Substitutions in an antibody Fv modelled against a MoaD/ThiS family protein

The target was a MoaD/ThiS family protein from a Solirubrobacterales bacterium. All structures and outcomes here were computed from models of the interface, and none was measured.

Target sequence: MEVRIRLGSGIARFAKAPMLRLELPAGATVDDVYERLAAGHPELAPALRSALPVLRGVHVERGRQLAHGDEVALLAPVAGG

Starting Fv: VH: QVQLQQSGAELVKPGASVKLSCKASGYTSDDSFYYWVKQRPGQGLEWIGEIYTYDDETNFNEKFKSKATLTVDKSSSTAYMQLSSLTSEDSAVYYCTRVDWDTYWGQGTLVTVSA VL: DIQMTQSPASLSVSVGETVTITCRASENIGKSLAWYQQKQGKSPQLLVYAASNLADGVPSRFSGSGSGTQYSLKINSLQSEDFGSYYCQHRDEDGETFGGGTKLEIK

The predicted pose of the binder on its target:
């Protein structure tokens, strides 16, 4: 299944890309997104440690199961905020 | 499909400046990275620098910091590179690229610096 | 800054042969390395990303490998459409660096 990853600006700078596509096995979770990103985009490793996953405007747990065509946003935490 | 159309070939005199354009069309997102690559005749590829359309932040290869200026006009989806104080060493093909979901390359612009 | 040393600079080979092109980084780059193919008169096209992942539509006769400072692109059973120039590329937070290139010519 394909999922789309939108990177918040603080994370996009590490990837030099605002968004990415991932092919994942059926039944994959948000945690699988992090693992696949670390493997395919090693430059993201520092940012991934603190990235917050958002699905349809809501912060989700890394165990959340994904479906084909889902878009996950990865956002940097807001300091002081 | 995203397509990048670069401006036409330039023939310029030493000491002059030139401004190259790179117009994106097709499915474009709100934000992207543009980067520029130089290739002299029969030579390899050199990265010049990049601009992030979110905040116009630029990052340059040190070799090109005083040579190149990068800008973006978001309303026309056009990236620009200005090259200043041209010398014969600046004669090259210049590629633009745009990074959205994929990386897209323009067709290149030939710049010839001749006295 | 990181430097990428690519070898050989040129190679004259026949269709059907196996070719290996190498790229050495001046420091550990953690598999953050891509390979591009450039045919004469065309813009470069991505072949491999993250050292070993083939880009969409790239034939399986291409393979990338390596870690740390040493990386290779291998072309098995070379085809006539594979002639051209090949570049390795590293990208990090400070920018991008291309290797010097390898021109692959028909013998």
């Amino acid at each position: 299944m394909e999922v789309r990853i939108r990177l918040g600006s603080g994370i996009a700078r590490f990837a030099k890309a605002p968004m990415l596509r991932l092919e994942l096995p059926a039944g994959a979770t948000v945690d699988d997104v992090y693992e696949r990103l670390a493997a395919g985009h090693p430059e993201l490793a520092p940012a991934l440690r603190s990235a917050l996953p958002v699905l349809r405007g809501v912060h989700v747990e890394r165990g959340r199961q994904l479906a084909h065509g889902d878009e996950v946003a990865l956002l940097a935490p807001v300091a002081g905020g | 499909q995203v397509q990048l159309q670069q401006s036409g070939a330039e023939l310029v005199k030493p000491g002059a400046s030139v401004k190259l354009s790179c117009k994106a069309s097709g499915y474009t997102s709100d934000d992207s990275f543009y980067y520029w690559v130089k290739q002299r005749p029969g030579q390899g590829l050199e990265w010049i620098g990049e601009i992030y359309t979110y905040d116009d932040e630029t990052n340059f290869n040190e070799k090109f910091k005083s040579k190149a200026t990068l800008t973006v006009d978001k309303s026309s989806s056009t990236a620009y590179m200005q090259l200043s104080s041209l010398t014969s060493e600046d004669s090259a093909v210049y590629y633009c690229t745009r990074v959205d979901w994929d990386t897209y390359w323009g067709q290149g612009t030939l710049v010839t610096v001749s006295a | 800054d990181i430097q990428m040393t690519q070898s050989p600079a040129s190679l004259s080979v026949s269709v059907g042969e196996t070719v290996t092109i190498t790229c050495r980084a001046s420091e550990n780059i953690g598999k953050s390395l891509a390979w591009y193919q450039q045919k004469q008169g065309k813009s470069p096209q991505l072949l491999v990303y993250a050292a070993s992942n083939l880009a969409d539509g790239v034939p399986s006769r291409f393979s990338g490998s390596g870690s740390g400072t040493q990386y290779s692109l291998k072309i098995n059973s070379l085809q006539s459409e594979d002639f051209g120039s090949y570049y390795c590329q590293h990208r990090d937070e400070d920018g991008e660096t291309f290797g010097g290139g390898t021109k692959l010519e028909i013998k």

Residues are numbered sequentially along each chain, without an antibody numbering scheme. In the starting model, heavy-chain Phe33 lay against target Ala12 and the Lys16–Pro18 loop. In CDR-H2, Glu50 paired with target Lys16, Asp55 and Glu57 paired with target Arg13, and Tyr52 and Tyr54 rested on the helix carrying target Ser9. In CDR-H3, Val99 met target Ala17, Trp101 covered the target's strands, and Asp102 paired with target Arg21. Light-chain Arg91 and Glu93 also reached target Lys16, while light-chain Ala50 sat on target Gly40. Each round was made on the best design so far, called the template, and compared with it.

Round 1 was heavy-chain Asp102Phe, and given this substitution the variant was expected to fall far short of the template in binding. The aspartate had formed a salt bridge with target Arg21, whereas the phenylalanine variant could not be placed reliably. A bulky, uncharged ring probably made a poor substitute for that charge pair. The template was unchanged.

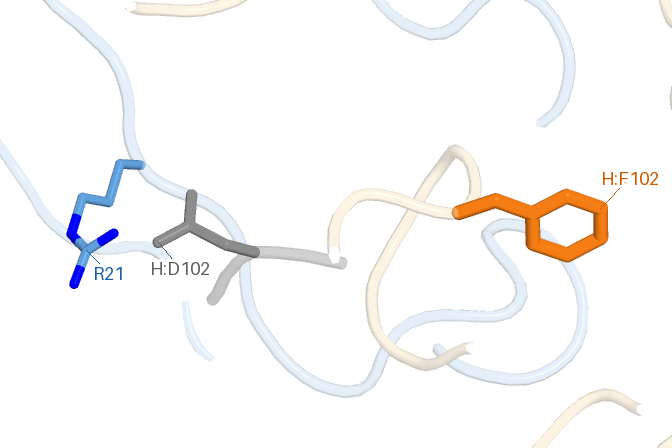
Heavy-chain Asp102Phe laid onto the earlier design's pose by target Arg21, with the old side chain gray, the new one orange and target residues blue. The close-ups each come from a single predicted structure, whose polar contacts are dashed; some don't hold up in repeat predictions, and the text doesn't count them.

Round 2 combined heavy-chain Trp101Ile with light-chain Asn53Trp and Glu93Tyr, after which predicted affinity was higher. Ile101 covered the same target residues as the tryptophan: Arg4, Met19, Leu20 and Arg21. Position 53 in CDR-L2 traded a glancing contact with target Gly40 for one with Arg36. Tyr93 in CDR-L3 kept the backbone hydrogen bond to target Lys16 and added packing on Arg13 and Phe14, although heavy-chain Phe33 lost target Pro18. The added aromatic contact may have helped, but no substitution was tested alone. All three entered the template.

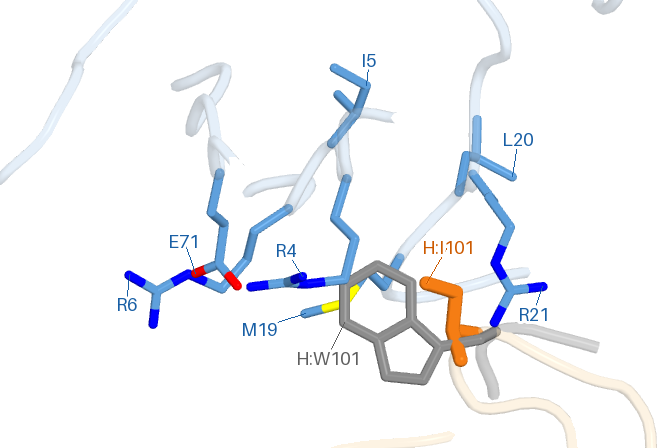
Heavy-chain Trp101Ile with target Arg4, Met19, Leu20, Arg21 and their neighbours.

Round 3 put heavy-chain Tyr52Ser against the target: a probable large impairment. The tyrosine had packed on target Ser9 and Arg13, while serine made no lasting contact. It was presumably too short to reach the helix, and Tyr52 stayed.

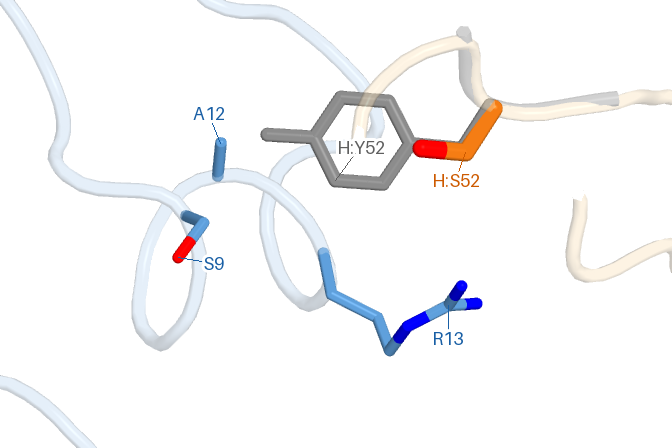
Heavy-chain Tyr52Ser with target Ser9, Ala12 and Arg13.

Round 4 joined heavy-chain Glu50Lys and Tyr52Glu with light-chain Asp92Glu. This variant was dropped, being predicted to bind far worse. No dependable pose emerged, so its contacts were unknown. Glu50 had formed a salt bridge with target Lys16, which a lysine would be expected to repel, and the ring at position 52 was gone again. Asp92 had only brushed target Lys16. The effects could not be separated.

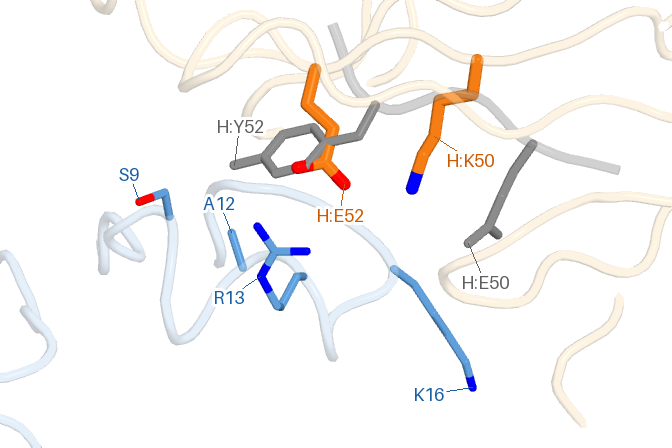
Heavy-chain Tyr52Glu and Glu50Lys with target Ser9, Ala12, Arg13 and Lys16.

Round 5 incorporated heavy-chain Asp31Lys, Ser32Leu and Tyr52Leu, which were predicted to reduce affinity greatly. Again the model found no trustworthy placement. Asp31 and Ser32 in CDR-H1 had only grazed target Pro18, whereas Tyr52 had packed on the helix. Leucine may have been unable to replace a flat ring, though the other substitutions could also have contributed. None was kept.

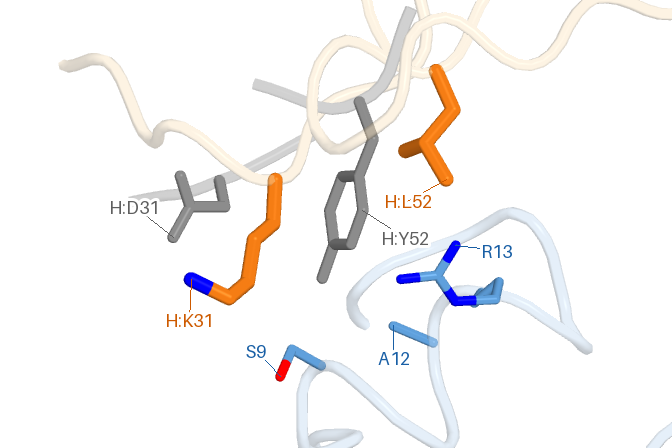
Heavy-chain Tyr52Leu and Asp31Lys with target Ser9, Ala12 and Arg13.

Round 6 made light-chain Tyr49His and Arg91Lys, and with these the variant was expected to surpass the template in binding. Framework Tyr49 had hardly reached target Arg21, but histidine packed on Gly40 and hydrogen-bonded to its backbone. Arg91 had packed on target Lys16, while lysine bonded to the backbone of Ala15. Heavy-chain Phe33 regained target Pro18, heavy-chain Tyr52 gained Ala12, and light-chain Trp53 gained Ala39. Both new side chains can donate hydrogen bonds, which plausibly suited exposed carbonyls near the helix ends. The pair was carried forward together.

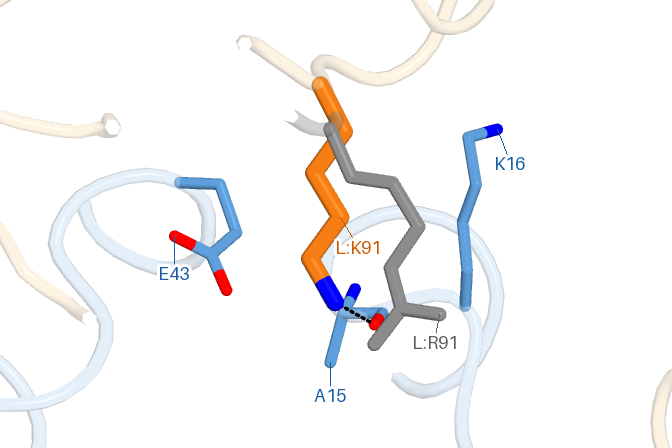
Light-chain Arg91Lys with target Ala15, Lys16 and Glu43.

Round 7 brought heavy-chain Asp55Gly, Val99Glu and Asp100Glu, after which predicted affinity was much lower. Glycine gave up the salt bridge to target Arg13. Glu99 still packed on target Ala17, but put a charge against a nonpolar side chain, and position 100 remained marginal. Heavy-chain Ser29 gained target Pro18, but the Phe33–Pro18 and Tyr52–Ala12 contacts disappeared, as did a hydrogen bond from light-chain Ser32 to target Glu43. The lost charge pair and the misplaced charge were both plausible causes. The template stood.

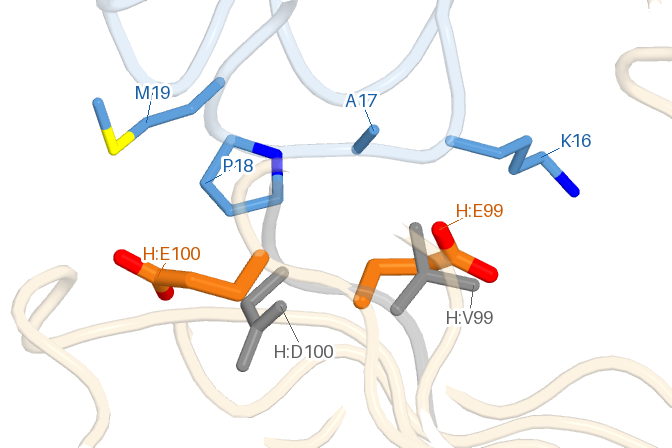
Heavy-chain Val99Glu and Asp100Glu with target Lys16, Ala17, Pro18 and Met19.

Round 8 set heavy-chain Tyr54Ser and light-chain Lys91Leu against the target: a probable impairment. Serine lost the tyrosine's packing on target Ser9. Leucine packed on target Lys16 and Glu43, but its side chain could not supply the hydrogen bond to Ala15. Target Arg13 switched from heavy-chain Glu57 to Glu50, and light-chain Glu96 left target Lys16. Either substitution could have been costly, and neither was retained.

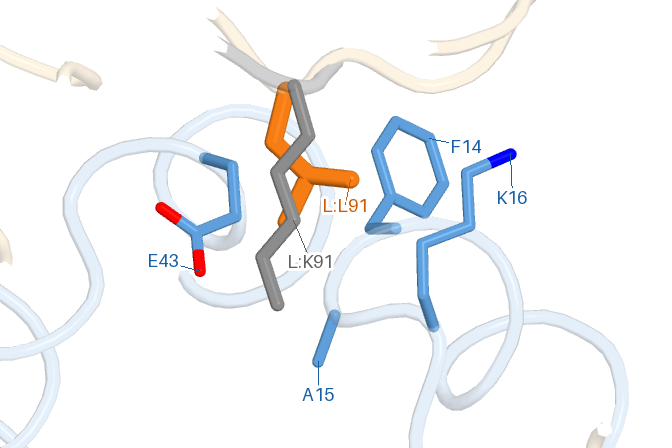
Light-chain Lys91Leu with target Phe14, Ala15, Lys16 and Glu43.

Round 9 paired heavy-chain Asp31Gly with light-chain Ala50Gly. The variant was set aside as a weaker predicted binder. Position 31 skimmed target Pro18 before and after. Ala50 had packed on target Gly40 and Pro42, which glycine only brushed, suggesting that the methyl group filled a useful space. Light-chain His49 gained target His41, but light-chain Asp92 and Glu96 lost their contacts with target Lys16.

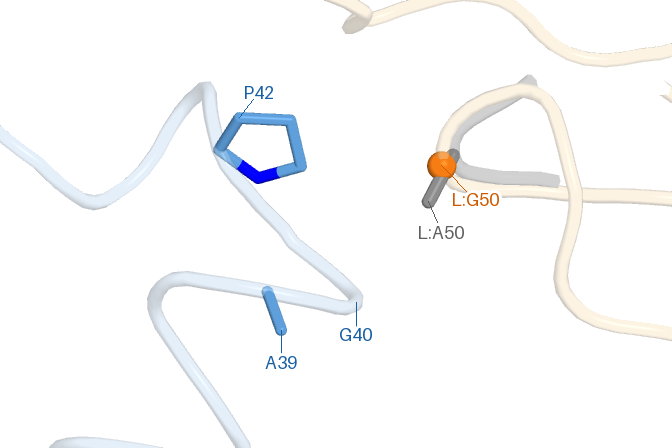
Light-chain Ala50Gly with target Ala39, Gly40 and Pro42.

Round 10 incorporated light-chain Ser32Trp, which was predicted to reduce affinity. This CDR-L1 serine had hydrogen-bonded to target Glu43. Tryptophan packed on target Ala15, His41 and Glu43, but the pose shifted. Light-chain Lys91 gained target Lys16, while the His49–Gly40 hydrogen bond and the Phe33–Pro18 and Tyr52–Ala12 contacts were lost. The ring apparently made room for itself at the expense of the wider fit, and serine stayed.

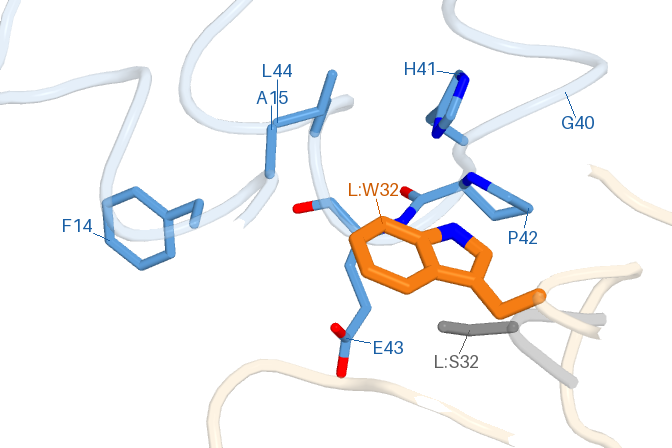
Light-chain Ser32Trp with target Phe14, Ala15 and Gly40 through Leu44.

Round 11 was light-chain His49Leu, and this variant was expected to fall short of the template in binding. The hydrogen bond and packing at target Gly40 gave way to a faint touch on His41. The Phe33–Pro18, Tyr52–Ala12 and Asp92–Lys16 contacts also went. As an isolated substitution, it suggested that histidine's polar ring helped seat the Fv. His49 remained.

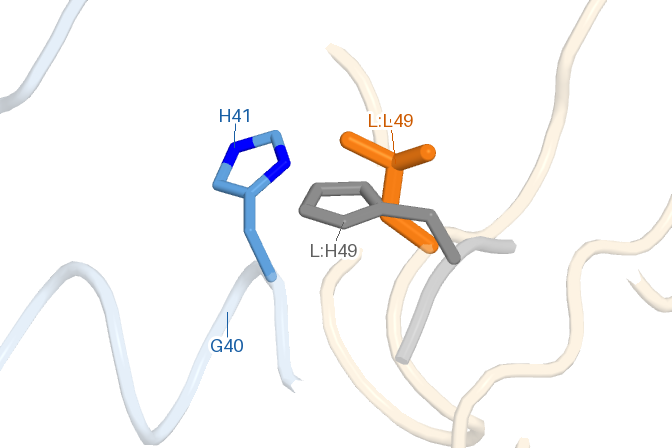
Light-chain His49Leu with target Gly40 and His41.

Round 12 combined heavy-chain Ser32Lys and light-chain Asp92Glu, after which predicted affinity was lower. Position 32 still only grazed target Pro18, and position 92 kept its backbone hydrogen bond to target Lys16. Only the packing of light-chain Glu96 on that lysine was lost, so the contacts explained little. The template was retained.

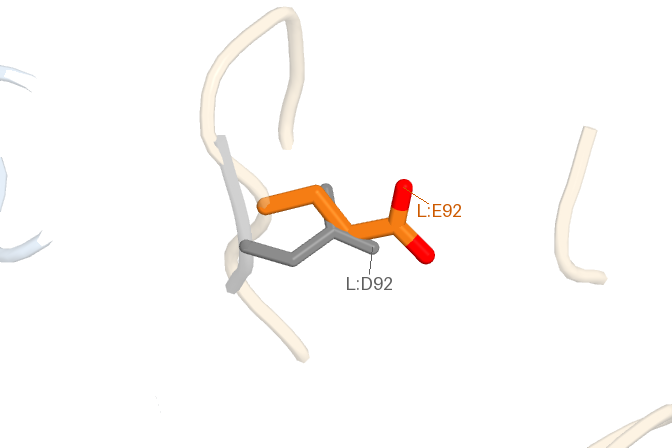
Light-chain Asp92Glu, with no target residue near enough to be drawn.

Round 13 tried heavy-chain Phe33Met and Asp55Met against the target: a probable impairment. Phe33 had spanned target Ala12, Arg13, Lys16, Ala17 and Pro18, whereas methionine met only Lys16. Met55 exchanged the Arg13 salt bridge for packing on target Ser9, which heavy-chain Tyr52 and Tyr54 both left. New contacts, including heavy-chain Asp31 with target Arg6 and Asn59 with Arg13, apparently did not make up for the lost ring and charge. Neither substitution was adopted.

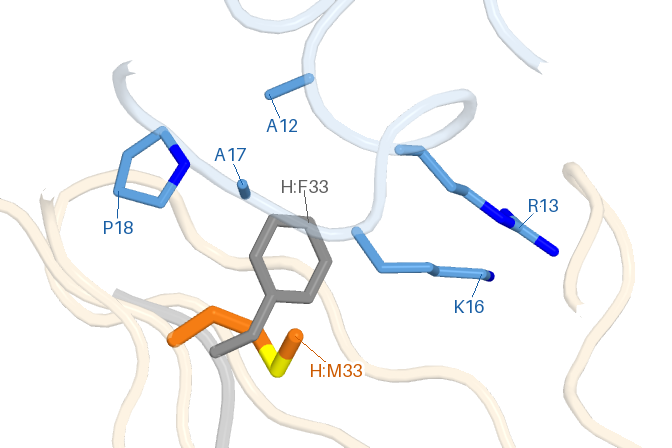
Heavy-chain Phe33Met with target Ala12, Arg13, Lys16, Ala17 and Pro18.

Round 14 was heavy-chain Tyr35Ile. This variant was kept, being predicted to bind better. The CDR-H1 tyrosine had made no persistent target contact, and isoleucine just reached target Lys16. Heavy-chain Tyr52 gained target Pro18 and lost Arg13. The direct contact hardly explained the gain, though a smaller side chain may have let neighbouring loops settle differently.

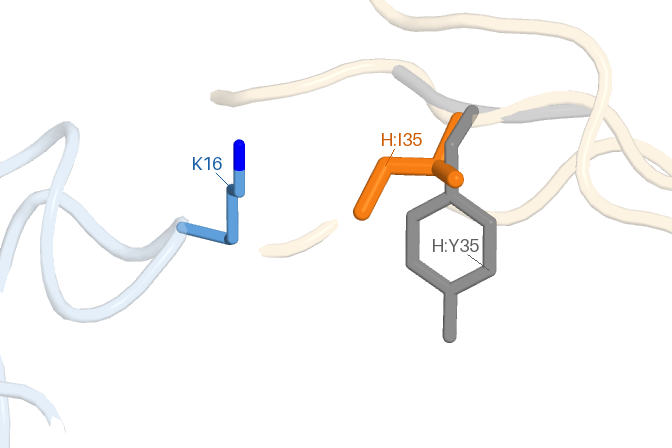
Heavy-chain Tyr35Ile with target Lys16.

Round 15 incorporated light-chain Asp92Thr, which was predicted to leave affinity about the same. The hydrogen bond to target Lys16 persisted, and heavy-chain Tyr52 regained target Arg13. Because that bond ran through the backbone, it probably did not need the aspartate's charge. The template kept Asp92.

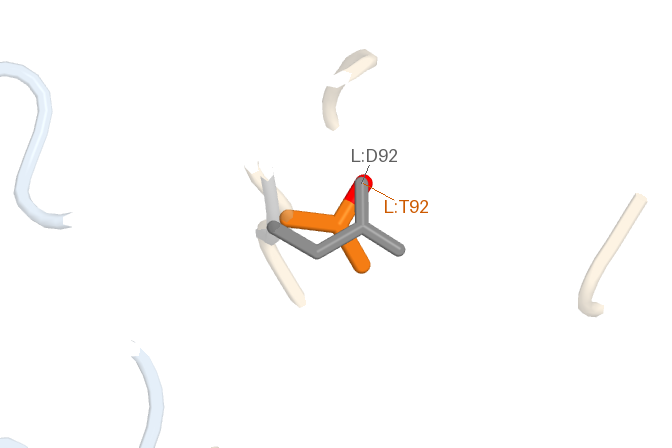
Light-chain Asp92Thr, with no target residue within drawing range.

The best design was the round 14 template, carrying heavy-chain Tyr35Ile and Trp101Ile and light-chain Tyr49His, Asn53Trp, Arg91Lys and Glu93Tyr. It was predicted to bind far better than the start, with a confidently modelled interface.

Final Fv: VH: QVQLQQSGAELVKPGASVKLSCKASGYTSDDSFYIWVKQRPGQGLEWIGEIYTYDDETNFNEKFKSKATLTVDKSSSTAYMQLSSLTSEDSAVYYCTRVDIDTYWGQGTLVTVSA VL: DIQMTQSPASLSVSVGETVTITCRASENIGKSLAWYQQKQGKSPQLLVHAASWLADGVPSRFSGSGSGTQYSLKINSLQSEDFGSYYCQHKDYDGETFGGGTKLEIK

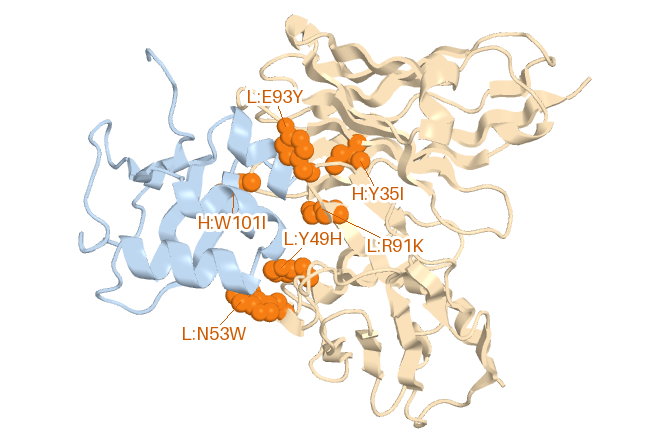
The whole final complex, with the target pale blue, the Fv pale orange and side chains that differ from the start as orange spheres.

On the heavy chain, the predictions favored aromatic rings at 33, 52 and 54 over the target's Ser9–Pro18 stretch, and acids at 50 and 102 facing target Lys16 and Arg21. They also favored aliphatic side chains at 35, 99 and 101. The starting salt bridges to target Arg13 were not among the final interface's main contacts.

On the light chain, they favored hydrogen-bond donors at 49 and 91 for the backbone of target Gly40 and Ala15, small residues such as Ser32 and Ala50, and rings at 53 and 93 against the target's helices. Position 92 accepted threonine as well as aspartate.

The clearest things to avoid, each modelled alone, were heavy-chain Asp102Phe and Tyr52Ser and light-chain Ser32Trp and His49Leu. Support for heavy-chain Ile35 was also direct, while most other preferences rested on grouped substitutions and were less certain.